Side-chain swaps in a minibinder against a Flammeovirga protein

The target was the alkyl hydroperoxide reductase subunit C/thiol specific antioxidant domain-containing protein from Flammeovirga.

Target sequence: METFELRNYKGQVHRFQFENALIVFLPTVSSKLDKEHLHLLKKQMKVITKHVQNIFVIVHQNEEEISKVLKKKNFPFPILADSKARIAKQLQCYLLPIGIVQRSSFLYNINGALLFRKTFMSNIEEHFEFIYSPTE

Starting binder sequence: MDKLEILLELVLRELEDYAEENGEEKEEEDEDEFYDLLEKFFKKYAKKVGVKEGMAQDIISALHAKAFRNGGANIRAAKAYIKAILAEVRKQQ

The two are predicted to dock like this:
Amino acid sequence: METFELRNYKGQVHRFQFENALIVFLPTVSSKLDKEHLHLLKKQMKVITKHVQNIFVIVHQNEEEISKVLKKKNFPFPILADSKARIAKQLQCYLLPIGIVQRSSFLYNINGALLFRKTFMSNIEEHFEFIYSPTE
Amino acid sequence: MDKLEILLELVLRELEDYAEENGEEKEEEDEDEFYDLLEKFFKKYAKKVGVKEGMAQDIISALHAKAFRNGGANIRAAKAYIKAILAEVRKQQ
Repeated sequence: METFELRNYKGQVHRFQFENALIVFLPTVSSKLDKEHLHLLKKQMKVITKHVQNIFVIVHQNEEEISKVLKKKNFPFPILADSKARIAKQLQCYLLPIGIVQRSSFLYNINGALLFRKTFMSNIEEHFEFIYSPTE
Repeated sequence: MDKLEILLELVLRELEDYAEENGEEKEEEDEDEFYDLLEKFFKKYAKKVGVKEGMAQDIISALHAKAFRNGGANIRAAKAYIKAILAEVRKQQ
């Protein structure tokens, strides 16, 4: 299983795999929809962590761009810069020829199997539909 | 890509009309008001043209972030970004 490495907007290195995790792609953190998405992730964290151990947010902005918006705010999950969209391209949520990352959520179990995928959708609550499923 | 091209052209015209009424150099101090403006224009046309609402929202987010970066937080920056996307889309022909 491939291990990825990205930096958050504070420069800290994070290593992760597509296993036992919710992987969230955001086109930016700058809009009110993006900020609402982050808030909901924080609000629902206890429920999300009944399904998977980790949450990673991967943003199509560099560290400086993210830092300008989030400043000193702290989140209980990594918010990682991927300005070249390397990870999003690998998961096919990077739109060509436009060159944007699609808002997407991927839920991977402990074995790395994809259990849930949501892409696009203006209603961000749809990205959280997995929380209503049994955790078994 | 014809649907996305049509949508972007329509939104570009809305921004041009807005600029005629308010000026190209108008700077939105409230980021949320600028997002709402972009959202208004995209939502007006996205469904009729057949572009998925989620895709429109992702474009709005990218456009918003671009227009409030590098001192281009205004209608001029938004128009320039849309024109750049249109140019890129048309190269794929």

Binding was never measured; all structures and outcomes here came from a prediction model.

Step 1 was V89P, in helix 4 of the binder, where valine rested against target P97. Once it was introduced, the design became a weaker predicted binder than the start, which remained the current lead. The variant could not be placed reliably on the target. Proline lacks a backbone NH and probably disturbed the helix.

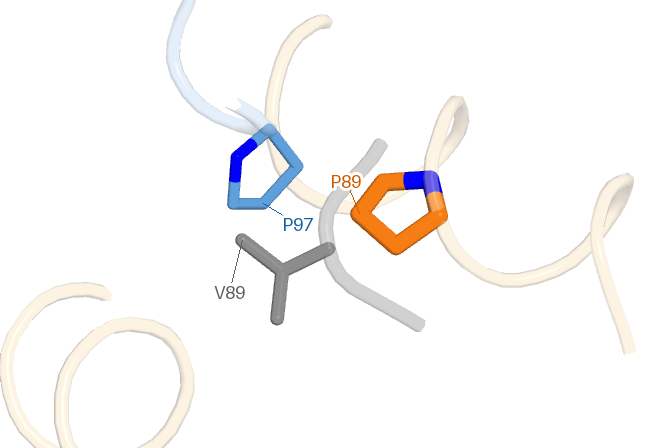
V89P near target P97, with the old side chain in gray, the new one in orange and target residues in blue. The close-ups each come from a single predicted structure, whose polar contacts are dashed; only those that persist from model to model count as bonds in the text.

Step 2 was M55I, in helix 3, where methionine lay against target L95 and F120. Compared with the current lead, it produced roughly equivalent predicted binding and was not kept. Another hydrophobic side chain may suit this greasy patch, but the variant's position was too uncertain to confirm that.

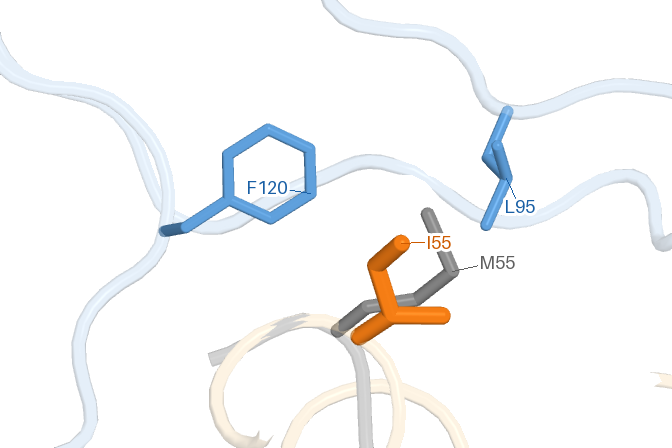
M55I beside target L95 and F120.

Step 3, D58M, replaced a helix 3 aspartate that touched target Q102 and hydrogen-bonded to the backbone of target R103. According to the prediction, the variant bound worse than the current lead. No dependable binding arrangement emerged, perhaps because methionine could not supply the carboxylate's hydrogen bond.

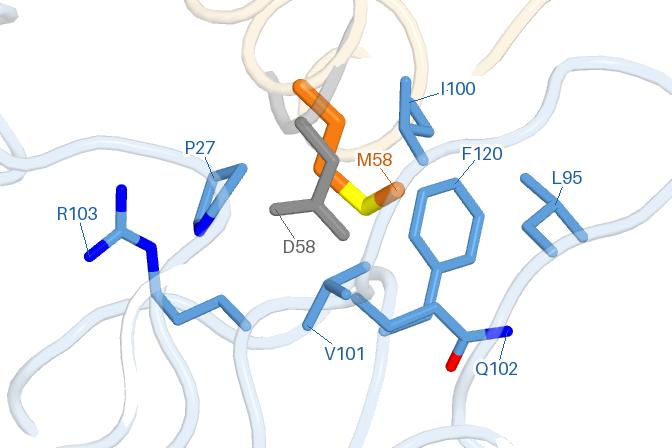
D58M with target Q102, R103 and their neighbors.

Step 4, M1Q, changed the binder's first residue, which leaned on target P97. The variant approximately kept its predicted affinity, and the current lead stood. Glutamine only grazed P97, suggesting that close packing there mattered little.

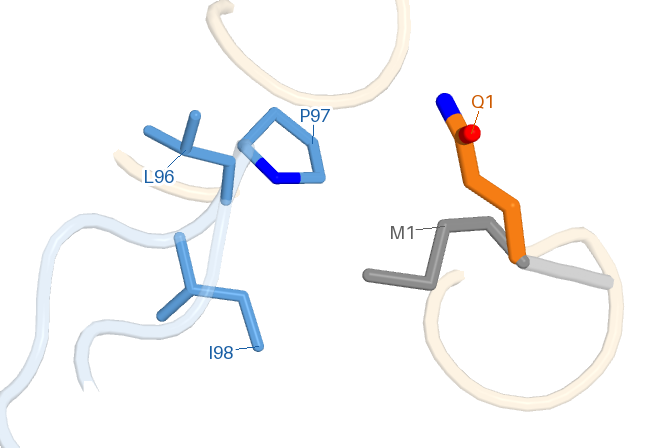
M1Q near target L96, P97 and I98.

Step 5 was S61V, at a helix 3 serine that sat against target P27 and hydrogen-bonded to target S31. With this swap, the design became a weaker predicted binder, and its docking was unclear. Valine has no hydroxyl and is bulkier, so it probably lost the bond and crowded the site.

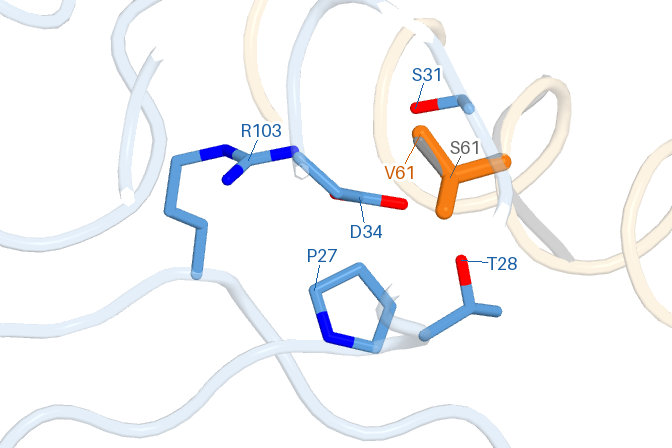
S61V, laid onto the earlier design's pose, among target P27, T28, S31, D34 and R103.

Step 6 combined I59V/H64N in helix 3. Binder I59 packed against target I100, while binder H64 brushed target S30 and S31. Relative to the current lead, the pair produced looser predicted binding, with no trustworthy placement. Both side chains became smaller and may have lost reach, but neither could be blamed individually.

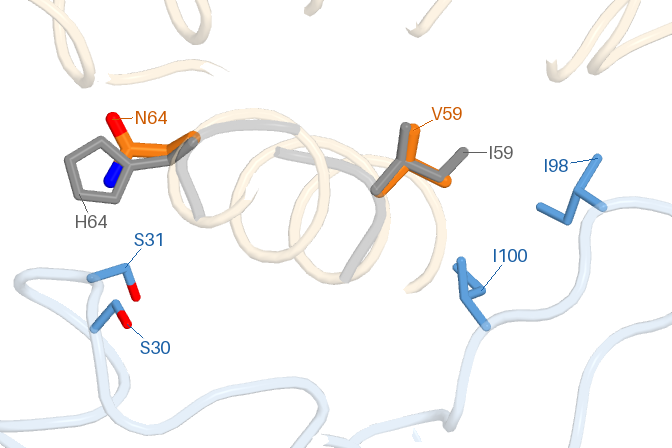
I59V/H64N with target S30, S31, I98 and I100.

Step 7, D32E, lengthened a helix 2 aspartate that lay against target K32. The prediction had this variant binding worse than the current lead, and left its position unresolved. Since the charge was preserved, the extra methylene may have spoiled the fit.

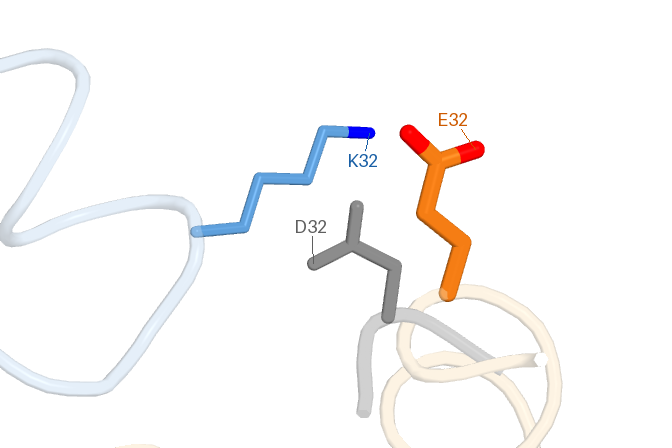
Binder swap D32E beside target K32.

Step 8 was G54L, in helix 3, where glycine made only glancing contact with target F120 and S122. The variant lost predicted affinity, and the model could not settle on a complex. A glycine so near the target may have left too little room for leucine.

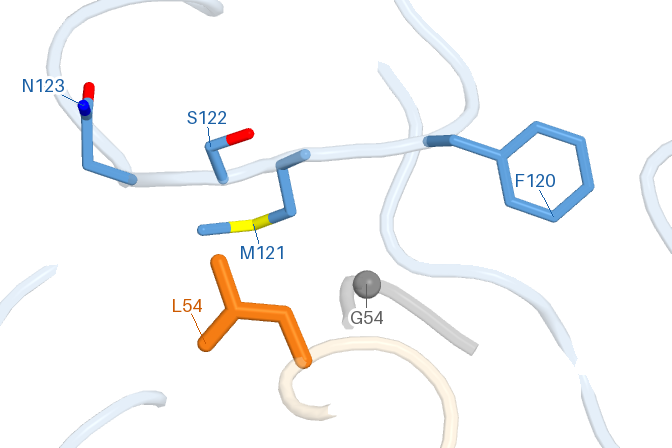
G54L near target F120, M121, S122 and N123.

Step 9, K52M, changed a lysine in the loop before helix 3 that had no consistent contact with the target. Once it was introduced, the design became a tighter predicted binder and took over as the current lead. M52 packed against target F120. A flexible, uncharged side chain probably covered that aromatic ring more readily than lysine could.

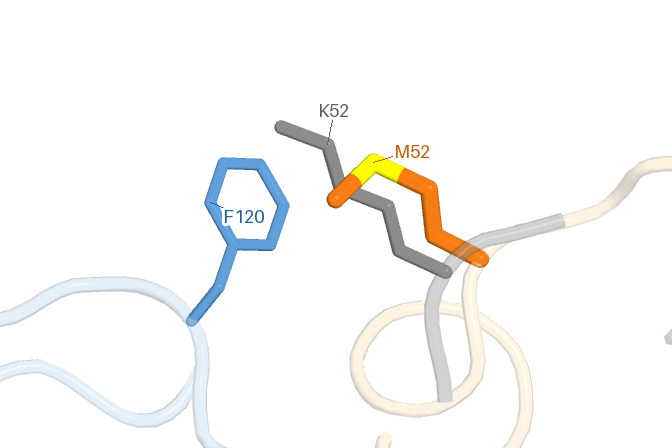
K52M beside target F120.

Step 10 was M1F, again at the methionine next to target P97. Against the current lead, it produced looser predicted binding and an uncertain complex. As flexible glutamine had been tolerated, the rigid bulk of the ring may have been the difficulty.

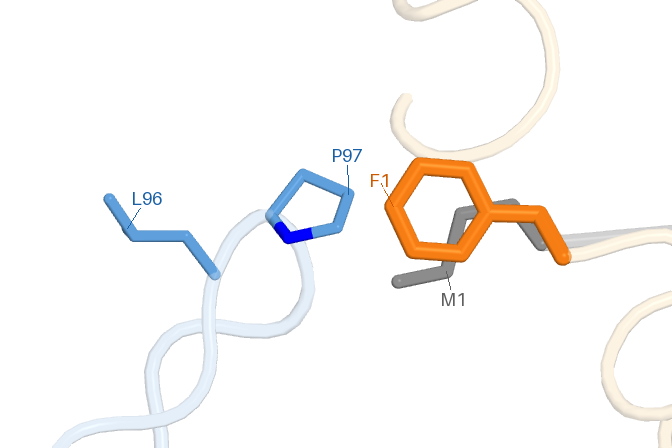
M1F near target L96 and P97.

Step 11, D58E, returned to the aspartate that met target Q102 and the backbone of target R103. According to the prediction, the variant bound far worse than the current lead, and it could not be located with confidence. Taken with D58M, this suggested that the site needed a short carboxylate; charge alone was not enough.

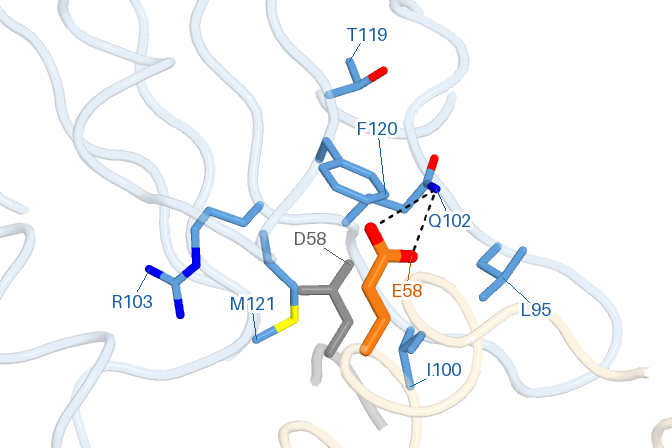
D58E with target Q102, R103 and surrounding residues.

Step 12 was Y35D, in helix 2, where tyrosine lay across target S31 and K32. The variant gained predicted affinity and became the current lead. D35 kept both contacts and added a hydrogen bond to the backbone of K32. Elsewhere, binder S61 gained a hydrogen bond to target D34, and binder H64 one to the backbone of target S30. The smaller, polar residue may have let the binder seat better along this stretch.

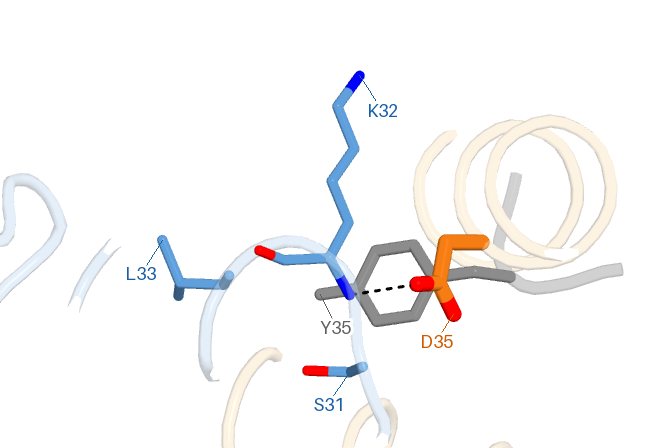
Y35D with target S31, K32 and L33.

Step 13, D35G, removed that new side chain, which touched target S31 and bonded to the backbone of target K32. With glycine in place, the design became a weaker predicted binder. G35 made no lasting contact with the target, so aspartate's advantage probably involved its own interactions, beyond the removal of tyrosine's bulk.

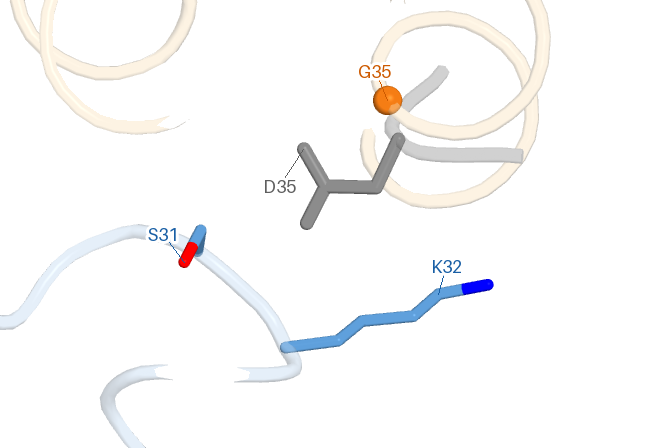
D35G near target S31 and K32.

Step 14 was I85V, in helix 4, where isoleucine packed against target I98. Compared with the current lead, it produced much looser predicted binding, with no reliable docking. Losing one methyl group may have opened a gap at the interface or within the binder's own core.

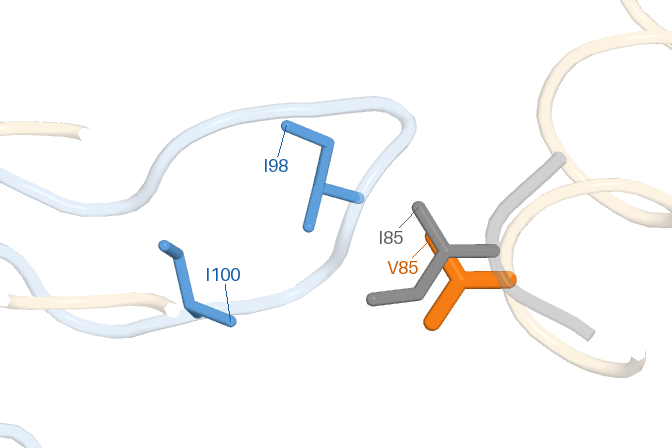
I85V with target I98 and I100.

Step 15 combined E31S/E53D. Binder E31, in helix 2, formed a salt bridge with target K35, and binder E53, in helix 3, rested on target S122. The prediction had the variant binding worse than the current lead. Both shorter side chains scarcely reached their partners, and binder I59 lost its packing against target I100. Lost reach was a plausible cause, though the two swaps were not separated.

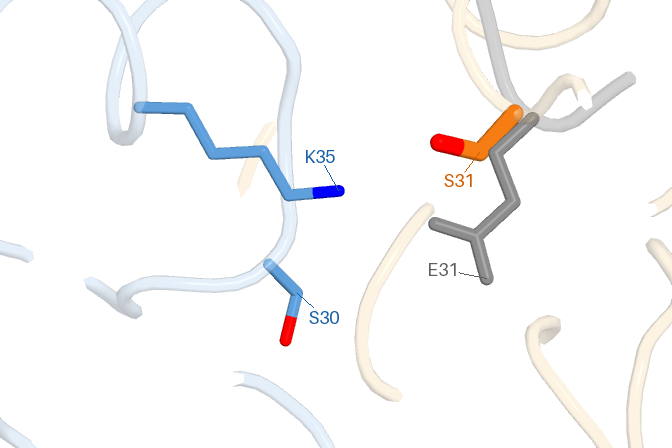
E31S near target S30 and K35.

Step 16 was R69E, in the loop after helix 3. The arginine had formed a salt bridge with target E65 in the starting design but only skimmed it in the current lead. The variant gained predicted affinity and was carried forward. E69 sat close to E65, a like-charge pairing that would normally repel, so the contacts did not explain the gain.

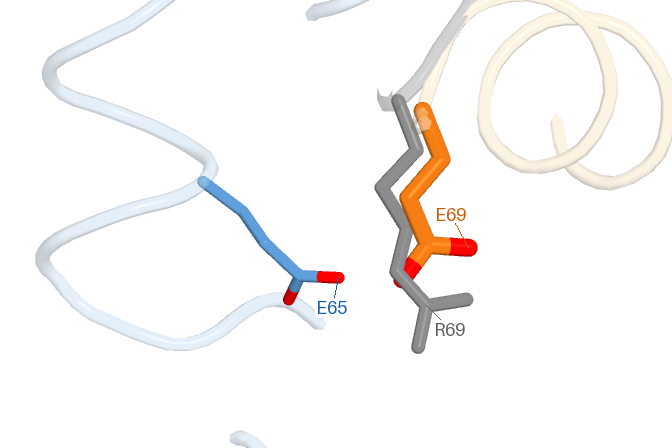
R69E beside target E65.

Step 17, H64Q, replaced the helix 3 histidine that now packed against target S30 and S31 and hydrogen-bonded to the S30 backbone. Once it was introduced, the design became a far weaker predicted binder, with its placement in doubt. Glutamine can also form hydrogen bonds, so the ring's shape and geometry probably mattered, a reading consistent with the earlier pair containing H64N.

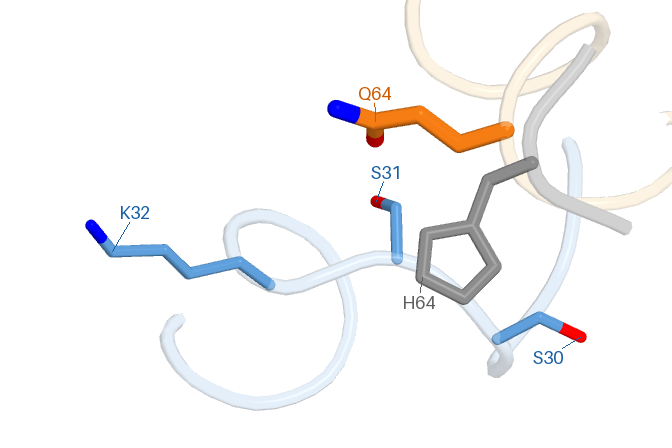
H64Q, laid onto the earlier design's pose, with target S30, S31 and K32.

Step 18 combined A62V/Q92A. Binder A62, in helix 3, touched target I100, while binder Q92, in helix 4, no longer held a regular target contact. Relative to the current lead, the pair produced tighter predicted binding and was kept. V62 packed against I100, and A92 against target P97. Both may have improved the nonpolar fit, but neither was tested alone.

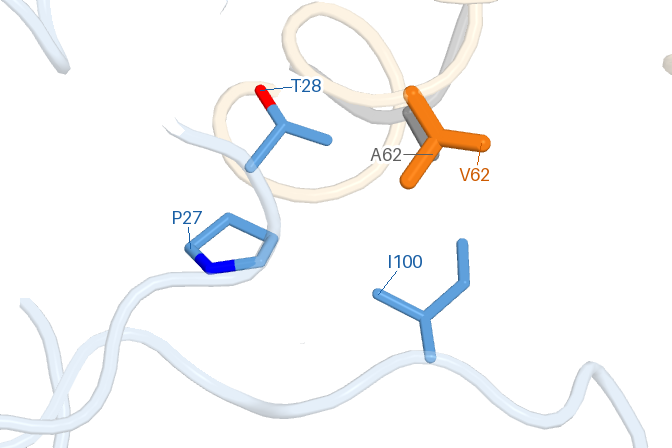
A62V with target P27, T28 and I100.

That design was the best overall. It carried Y35D/K52M/A62V/R69E/Q92A, had a confidently modelled interface, and was predicted to bind far better than the start.

Final binder sequence: MDKLEILLELVLRELEDYAEENGEEKEEEDEDEFDDLLEKFFKKYAKKVGVMEGMAQDIISVLHAKAFENGGANIRAAKAYIKAILAEVRKAQ

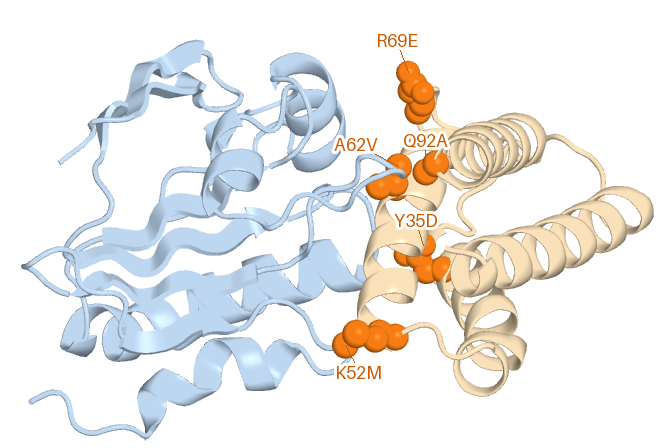
The whole final complex, with the target in pale blue, the binder in pale orange and the side chains that differ from the start as orange spheres.

The predictions favored a binder that matched two kinds of target surface. The hydrophobic one took nonpolar side chains: binder M52 on target F120, M55 on L95, I59 and V62 on I100, L4 and I85 on I98, and A92 on P97. Full-sized isoleucine at binder position 85 appeared especially important, whereas positions 1 and 55 tolerated glutamine and isoleucine, respectively.

The polar surface called for precisely sized side chains. The predictions favored aspartate at binder position 58 for the target R103 backbone, serine at 61 for target S31 and D34, histidine at 64 for the target S30 backbone, and aspartates at 32 and 35 beside target K32. Binder E31 and D36 supplied salt bridges to target K35 and K32, and glutamate was preferred to arginine at binder position 69 for no evident reason.

The predictions argued against proline at binder position 89, added bulk at 1, 54 or 61, glycine at 35, and shortening 31 and 53 or 59 and 64 together. Even conservative swaps deserved caution, since D58E, I85V and H64Q caused the largest predicted losses.